Mutations in a minibinder against UPF0102 protein Poras_0110

The target is UPF0102 protein Poras_0110 from Porphyromonas.

Target sequence: MALANELGAAGEKAAQRYLLSRRIRILEVNWRDPLCEIDIIASDGRYLLIVEVKSRMEYTATSPLDAINVAKAHQMMLGGMRYAQRMRIDLPVRYDVVEALYCPASDLFEIKYHRGYFPAEEIALQEALPHGSAQP

Starting binder sequence: MKSKEEKIERLKRRIKDIKKIILSIIDIIDEKGGDPEIVEILKPIINELLSKYLVLAIILQEMKEEQ

Structure prediction before any mutation:
Amino acid sequence: MALANELGAAGEKAAQRYLLSRRIRILEVNWRDPLCEIDIIASDGRYLLIVEVKSRMEYTATSPLDAINVAKAHQMMLGGMRYAQRMRIDLPVRYDVVEALYCPASDLFEIKYHRGYFPAEEIALQEALPHGSAQP
Amino acid sequence: MKSKEEKIERLKRRIKDIKKIILSIIDIIDEKGGDPEIVEILKPIINELLSKYLVLAIILQEMKEEQ
């Protein structure tokens, strides 16, 4: 329990550092309201990014990405809709996952970033940008 | 061929309509100050709508990838 919490917190910090290195602006960390909890809310200027962080030890290298459950997807979607409405952000929402794999031998996290993990807002963006517009 | 494109357009409209309903429910919750009793009543409805939204979005993506 305590070790899992420490790994989760460290993974979230690693995810934040990774996103910043990609010139992604972090808007909220551990955002909570009555309807949802979101690990990271961010933006690259083209999308409002709703980011879930999945932390793992290297030896448990079964990918969690096939296992994003429906309840978590609902929280991410609701958080995106709610935050965009509340902050009057007129950007499409994208739902991303950061996989933070802790490598004990190096004492470092290996980050794998999955943009658009499920498709809801990405499809809407394609309708809004029919020609050679810059893509993230 | 034309039928597939019409199906895609109808699906896009259904997805947009569901999103509008979800946002309207969110407006109600905000107007009530996030009242826990109102949230408890409306959150299951939102979750049902989110489930439909997600399934339709996945189907839409699959149809577009088959082209």

All structures and binding outcomes described here were computed, not measured.

1. Taken together, the binder mutations D27→E, D30→R, I58→V and K64→D appeared to strongly disfavor predicted binding. The original residues had hydrogen-bonded to target Q85 and Q126, formed a salt bridge with R82 and rested on P119. The variant could not be placed reliably and was dropped. Facing target R82 with another arginine was a plausible liability, though it was not tested alone.

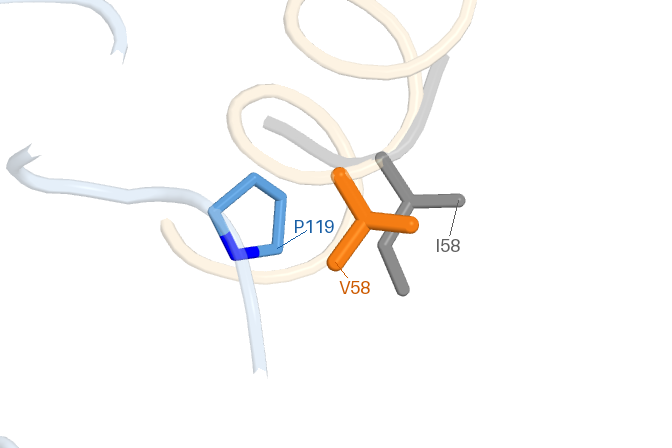
I58→V near target P119, with the variant laid onto the earlier pose, the old side chain in gray, the new one in orange and the target in blue. Dashes in these pictures mark polar contacts in a single prediction; the text follows the consensus of the predictions, so the two can differ.

2. For the K19→A variant, we expected binding on par with the starting design's. K19 had lain against target M81 and paired with E121, whereas alanine only grazed M81 and A128. The pose shifted, and binder Y53 lost its hydrogen bond to E121. The salt bridge seemed dispensable, but removing it offered no gain, so K19 stayed.

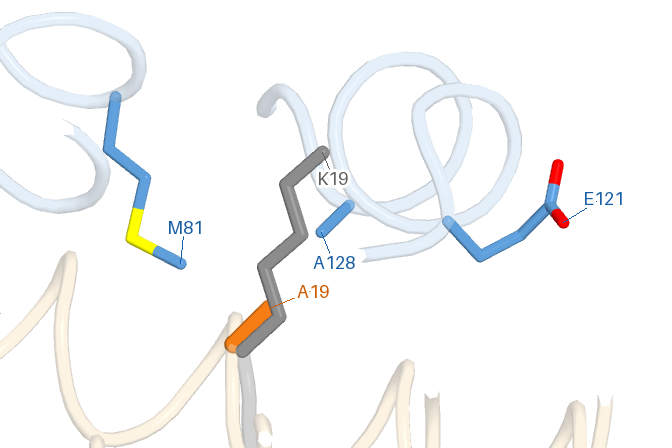
K19→A with target M81, E121 and A128.

3. Binding was modelled for V39→A, which neither helped nor hurt. Valine had brushed target P34 and L35, and alanine brushed only L35, while binder A57 gained contact with P119. There was probably little packing to lose at position 39. The mutation was not kept.

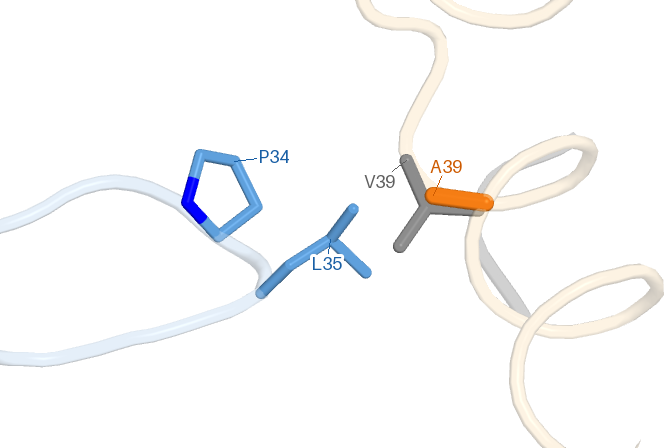
V39→A with target P34 and L35.

4. In silico, the affinity of the variant with I22→A, I26→Y, L50→H and I58→M fell far below the starting design's. L50 had nestled among target H74, M77, L78 and M81, with I22 on M81, I26 on L78 and R82, and I58 on P119. No dependable pose emerged, and the design was discarded. A polar histidine may have suited that largely nonpolar patch poorly, but any of the mutations could have contributed.

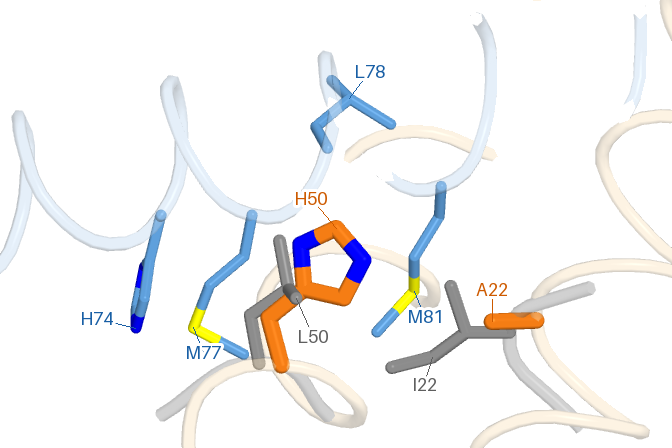
L50→H and I22→A with target H74, M77, L78 and M81.

5. Predicted binding after K16→S was about the same. Neither side chain touched the target consistently, which probably explained the tolerance. Elsewhere, binder V39 settled against target L35, and binder Y53 lost its hydrogen bond to E121. The starting design remained the best so far.

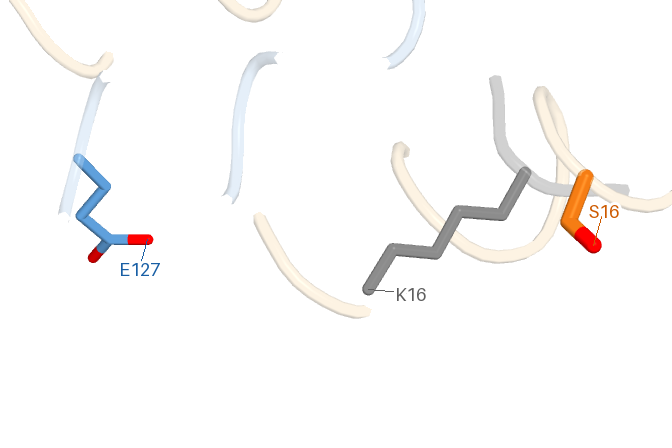
K16→S near target E127.

6. As a pair, L50→Y and K64→E appeared to weaken predicted binding severely. They replaced the leucine seated among target H74, M77, L78 and M81 and the lysine hydrogen-bonded to Q126. The resulting pose was too uncertain to read, and neither mutation was kept. Tyrosine may have been too large, or glutamate unwelcome near the target's acidic stretch around E121 to E127.

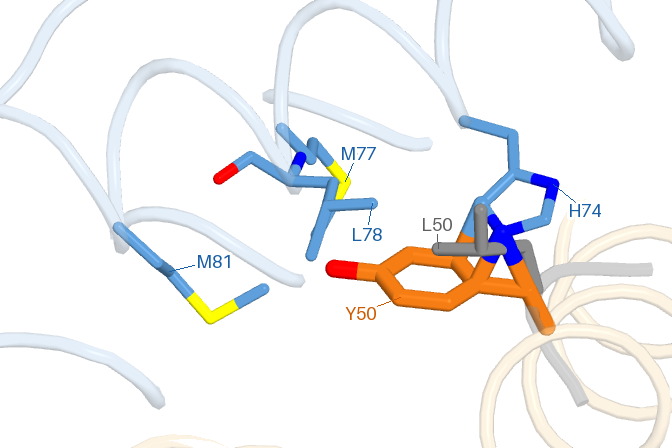
L50→Y with target H74, M77, L78 and M81.

7. For the I26→S variant, we expected binding to be much stronger than the starting design's. Isoleucine had pressed against target L78 and R82, whereas serine hydrogen-bonded to R82. A small hydroxyl-bearing side chain probably gave the arginine a polar partner while letting the binder's first helix sit more comfortably. This became the best design so far.

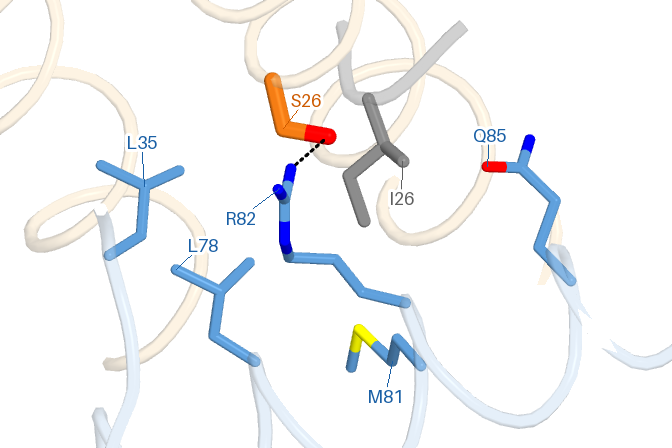
I26→S with target L35, L78, M81, R82 and Q85.

8. Binding was modelled for K12→E with L54→F, which made no appreciable difference. Position 12 had no consistent target contact with either charge. Phenylalanine kept leucine's contacts with target M77 and F118 and also reached P119, while binder K43 gained contact with L35. There seemed to be room for a ring at position 54 but no evident reward, and the pair was not adopted.

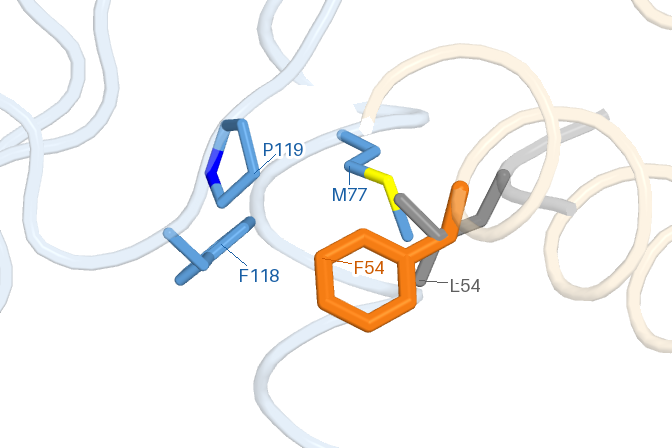
L54→F with target M77, F118 and P119.

9. In silico, the D27→Q variant's affinity was on par with that of the best design so far. By then D27 only skimmed target Q85, and glutamine made no lasting contact. Binder I22 also slipped off target M81. Position 27 appeared to contribute little in this background, and aspartate stayed.

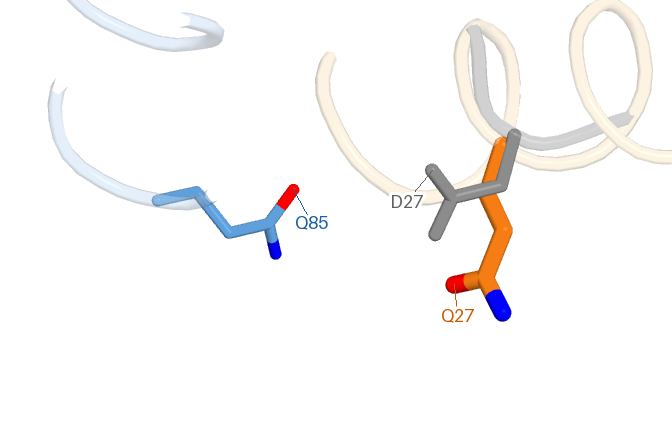
D27→Q near target Q85.

10. Predicted binding after I22→Q, D30→N, N47→T and L50→I was much weaker. Binder Q22 still met target M81, but N30 exchanged the salt bridge with R82 for a hydrogen bond and a contact with R86. T47 loosened on H74, and I50 kept H74 and M77 while trading M81 for L78. As the pose shifted, binder L23, S26 and D27 formed hydrogen bonds to Q85, but K19 and Y53 left M81, and S51 lost its bond to H74. The new bonds apparently could not replace the lost packing and charge pairing, and the design was dropped.

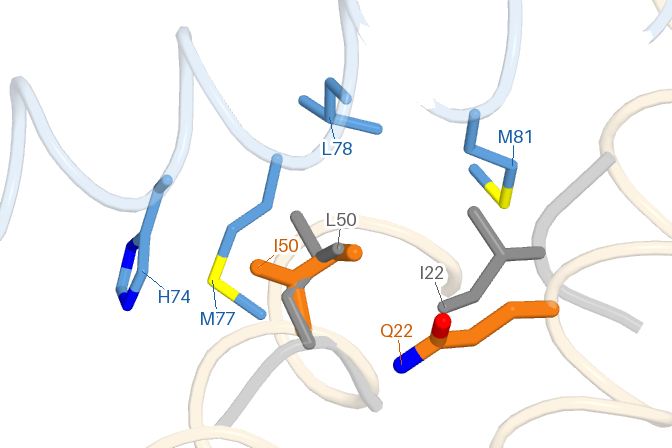
L50→I and I22→Q with target H74, M77, L78 and M81.

11. In combination, L23→V, K43→E, Y53→R and K64→F appeared to disfavor predicted binding. L23 had covered target M81, R82 and Q85, whereas valine only grazed Q85, and E43 lost lysine's light contacts with L35 and L78. R53 kept M81 and formed a salt bridge with E121 but gave up M77, and binder L50 came off M81. Binder F64, K12 and L60 gained contacts with target A128, L125 and A124, respectively. Thinner packing around M77 and M81 may have outweighed these additions, and none of the mutations was kept.

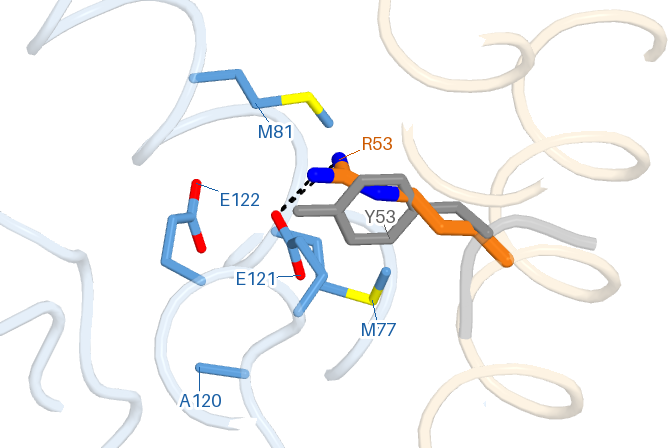
Y53→R with target M77, M81, A120, E121 and E122.

12. For the variant with I22→M and Q61→Y, we expected weaker binding than for the best design so far. Methionine retained the contact with target M81, and tyrosine retained P119 while adding I123. Binder K43 gained target L35, and binder L50 lost M81. These modest changes did not clearly explain the decline, and the pair was set aside.

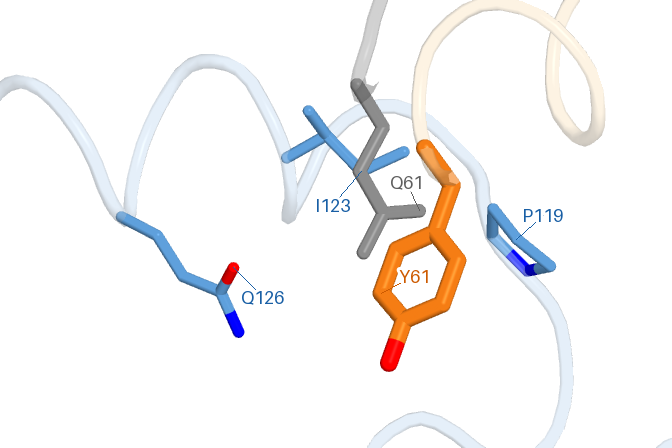
Q61→Y with target P119, I123 and Q126.

13. Binding was modelled for K16→R with I58→F, which helped. Neither lysine nor arginine at position 16 held a steady target contact. Phenylalanine lay against target P119, as isoleucine had, and binder K43 gained packing with L78. Aromatic rings often stack well on proline, which made F58 a plausible contributor, although its effect was not isolated. Both mutations entered the best design so far.

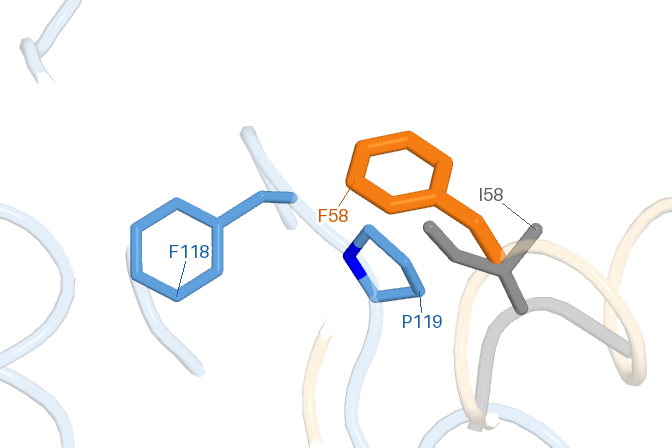
I58→F with target F118 and P119.

14. In silico, the S26→F variant's affinity declined relative to the best design so far. Serine's hydrogen bond to target R82 gave way to a ring touching L35, L78, M81, R82 and Q85. Binder D27 gained a hydrogen bond to Q85, and K43 and I46 met L35. However, binder L23 lost target M81, V39 lost L35 and K43 lost L78. The ring probably disturbed its neighbors' fit as well as depriving R82 of a partner, so serine stayed.

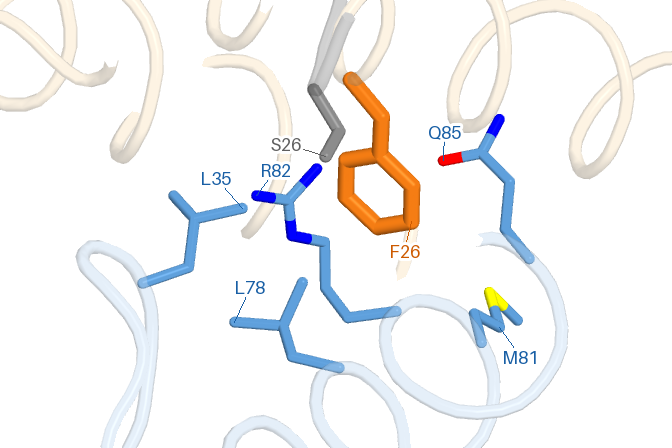
S26→F with target L35, L78, M81, R82 and Q85.

15. Predicted binding after K19→M, K20→A, K43→M and Y53→L was stronger. K19 had touched only target M81, whereas methionine also reached E121, L125 and A128. A20 brushed A128, where lysine had made no lasting contact. M43 traded a hydrogen bond to the L35 backbone for packing against that residue and kept L78. L53 likewise gave up a bond to the E121 backbone while lying against M77, M81 and E121. Binder I15 gained target I123 and binder R16 gained E127 and A128, though L50 lost M81. Broader nonpolar coverage probably drove the improvement, and the whole set was carried forward.

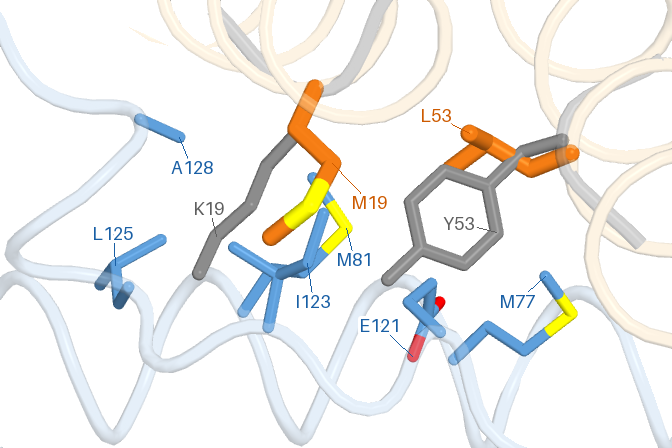
K19→M and Y53→L with target M77, M81, E121, I123, L125 and A128, the old binder laid onto the new pose.

16. Taken together, S26→F and Q61→H appeared to disfavor predicted binding. Histidine preserved glutamine's contact with target P119, while phenylalanine again replaced the R82 hydrogen bond with contacts spanning L35, L78, M81, R82 and Q85. Binder K12 lost target I123, and binder I15 and M19 lost E121. Given its effect alone in design 14, F26 was the likelier cause. Neither mutation was retained.

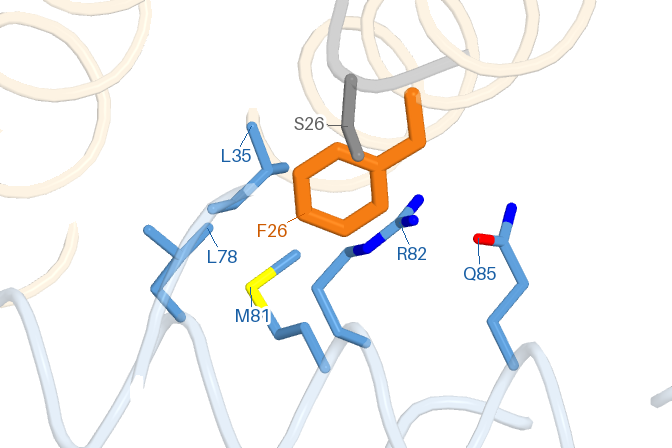
S26→F with target L35, L78, M81, R82 and Q85.

17. For the variant with S24→A and S26→F, we expected much weaker binding than for the best design so far. Position 24 made no steady contact before or after, and F26 spread across the same target patch at the cost of the R82 hydrogen bond. Binder L50 gained target L78, but K12 and I15 left I123, and I15 also left E121. The ring may have pried the first helix away from that loop, though the contacts did not establish why this decline was larger. The design was dropped.

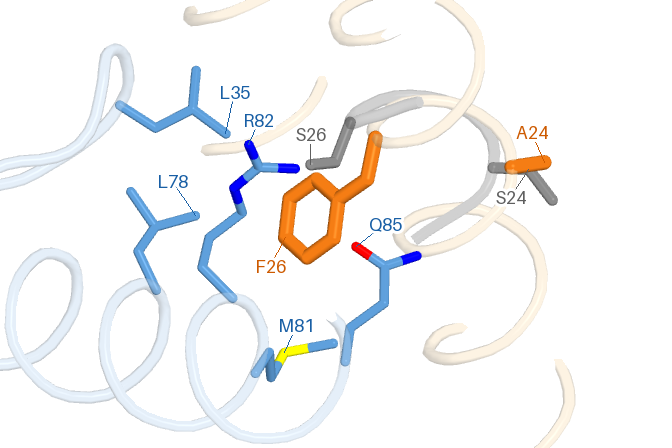
S26→F and S24→A with target L35, L78, M81, R82 and Q85.

18. Binding was modelled for I15→S with L60→M, which neither helped nor hurt. Serine reduced isoleucine's packing against target E121 and I123 to a light touch, and methionine lost leucine's faint contacts with E121 and E122. Both positions seemed peripheral, and the pair was not adopted.

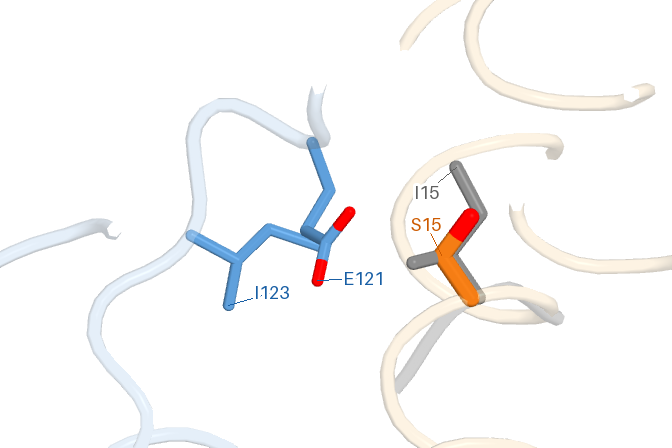
I15→S with target E121 and I123.

Design 15 was the best overall, with a confidently modelled interface and much stronger predicted binding than the start. It carried K16→R, K19→M, K20→A, I26→S, K43→M, Y53→L and I58→F.

Final binder sequence: MKSKEEKIERLKRRIRDIMAIILSISDIIDEKGGDPEIVEILMPIINELLSKLLVLAFILQEMKEEQ

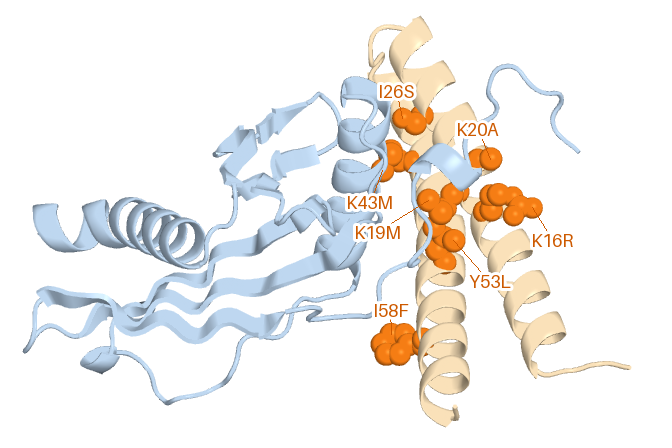
The final complex, with the target in pale blue, the binder in pale orange and side chains that differ from the start as orange spheres.

The predictions favored nonpolar side chains across the target helix bearing H74, M77, L78 and M81, supplied by binder M19, I22, L23, M43, I46, L50, L53 and L54. Binder M19 also reached target L125 and A128, while I29, V39 and M43 covered L35, and A57, F58 and Q61 met P119. Support for M19, M43, L53 and F58 came only from combined mutations. Target R82 was best served by a small polar serine at binder position 26, the clearest single gain, alongside the salt bridge from D30. Binder S51 hydrogen-bonded to target H74, and K64 paired with E122. Positions 12, 15, 16, 27, 39 and 60 tolerated the substitutions in the neutral designs.

The predictions argued most directly against a bulky hydrophobic residue at binder position 26, however much of the target it touched. Every design that replaced I22, D30 or L50 also had weaker predicted binding, always with other mutations present, so keeping those residues was the cautious choice.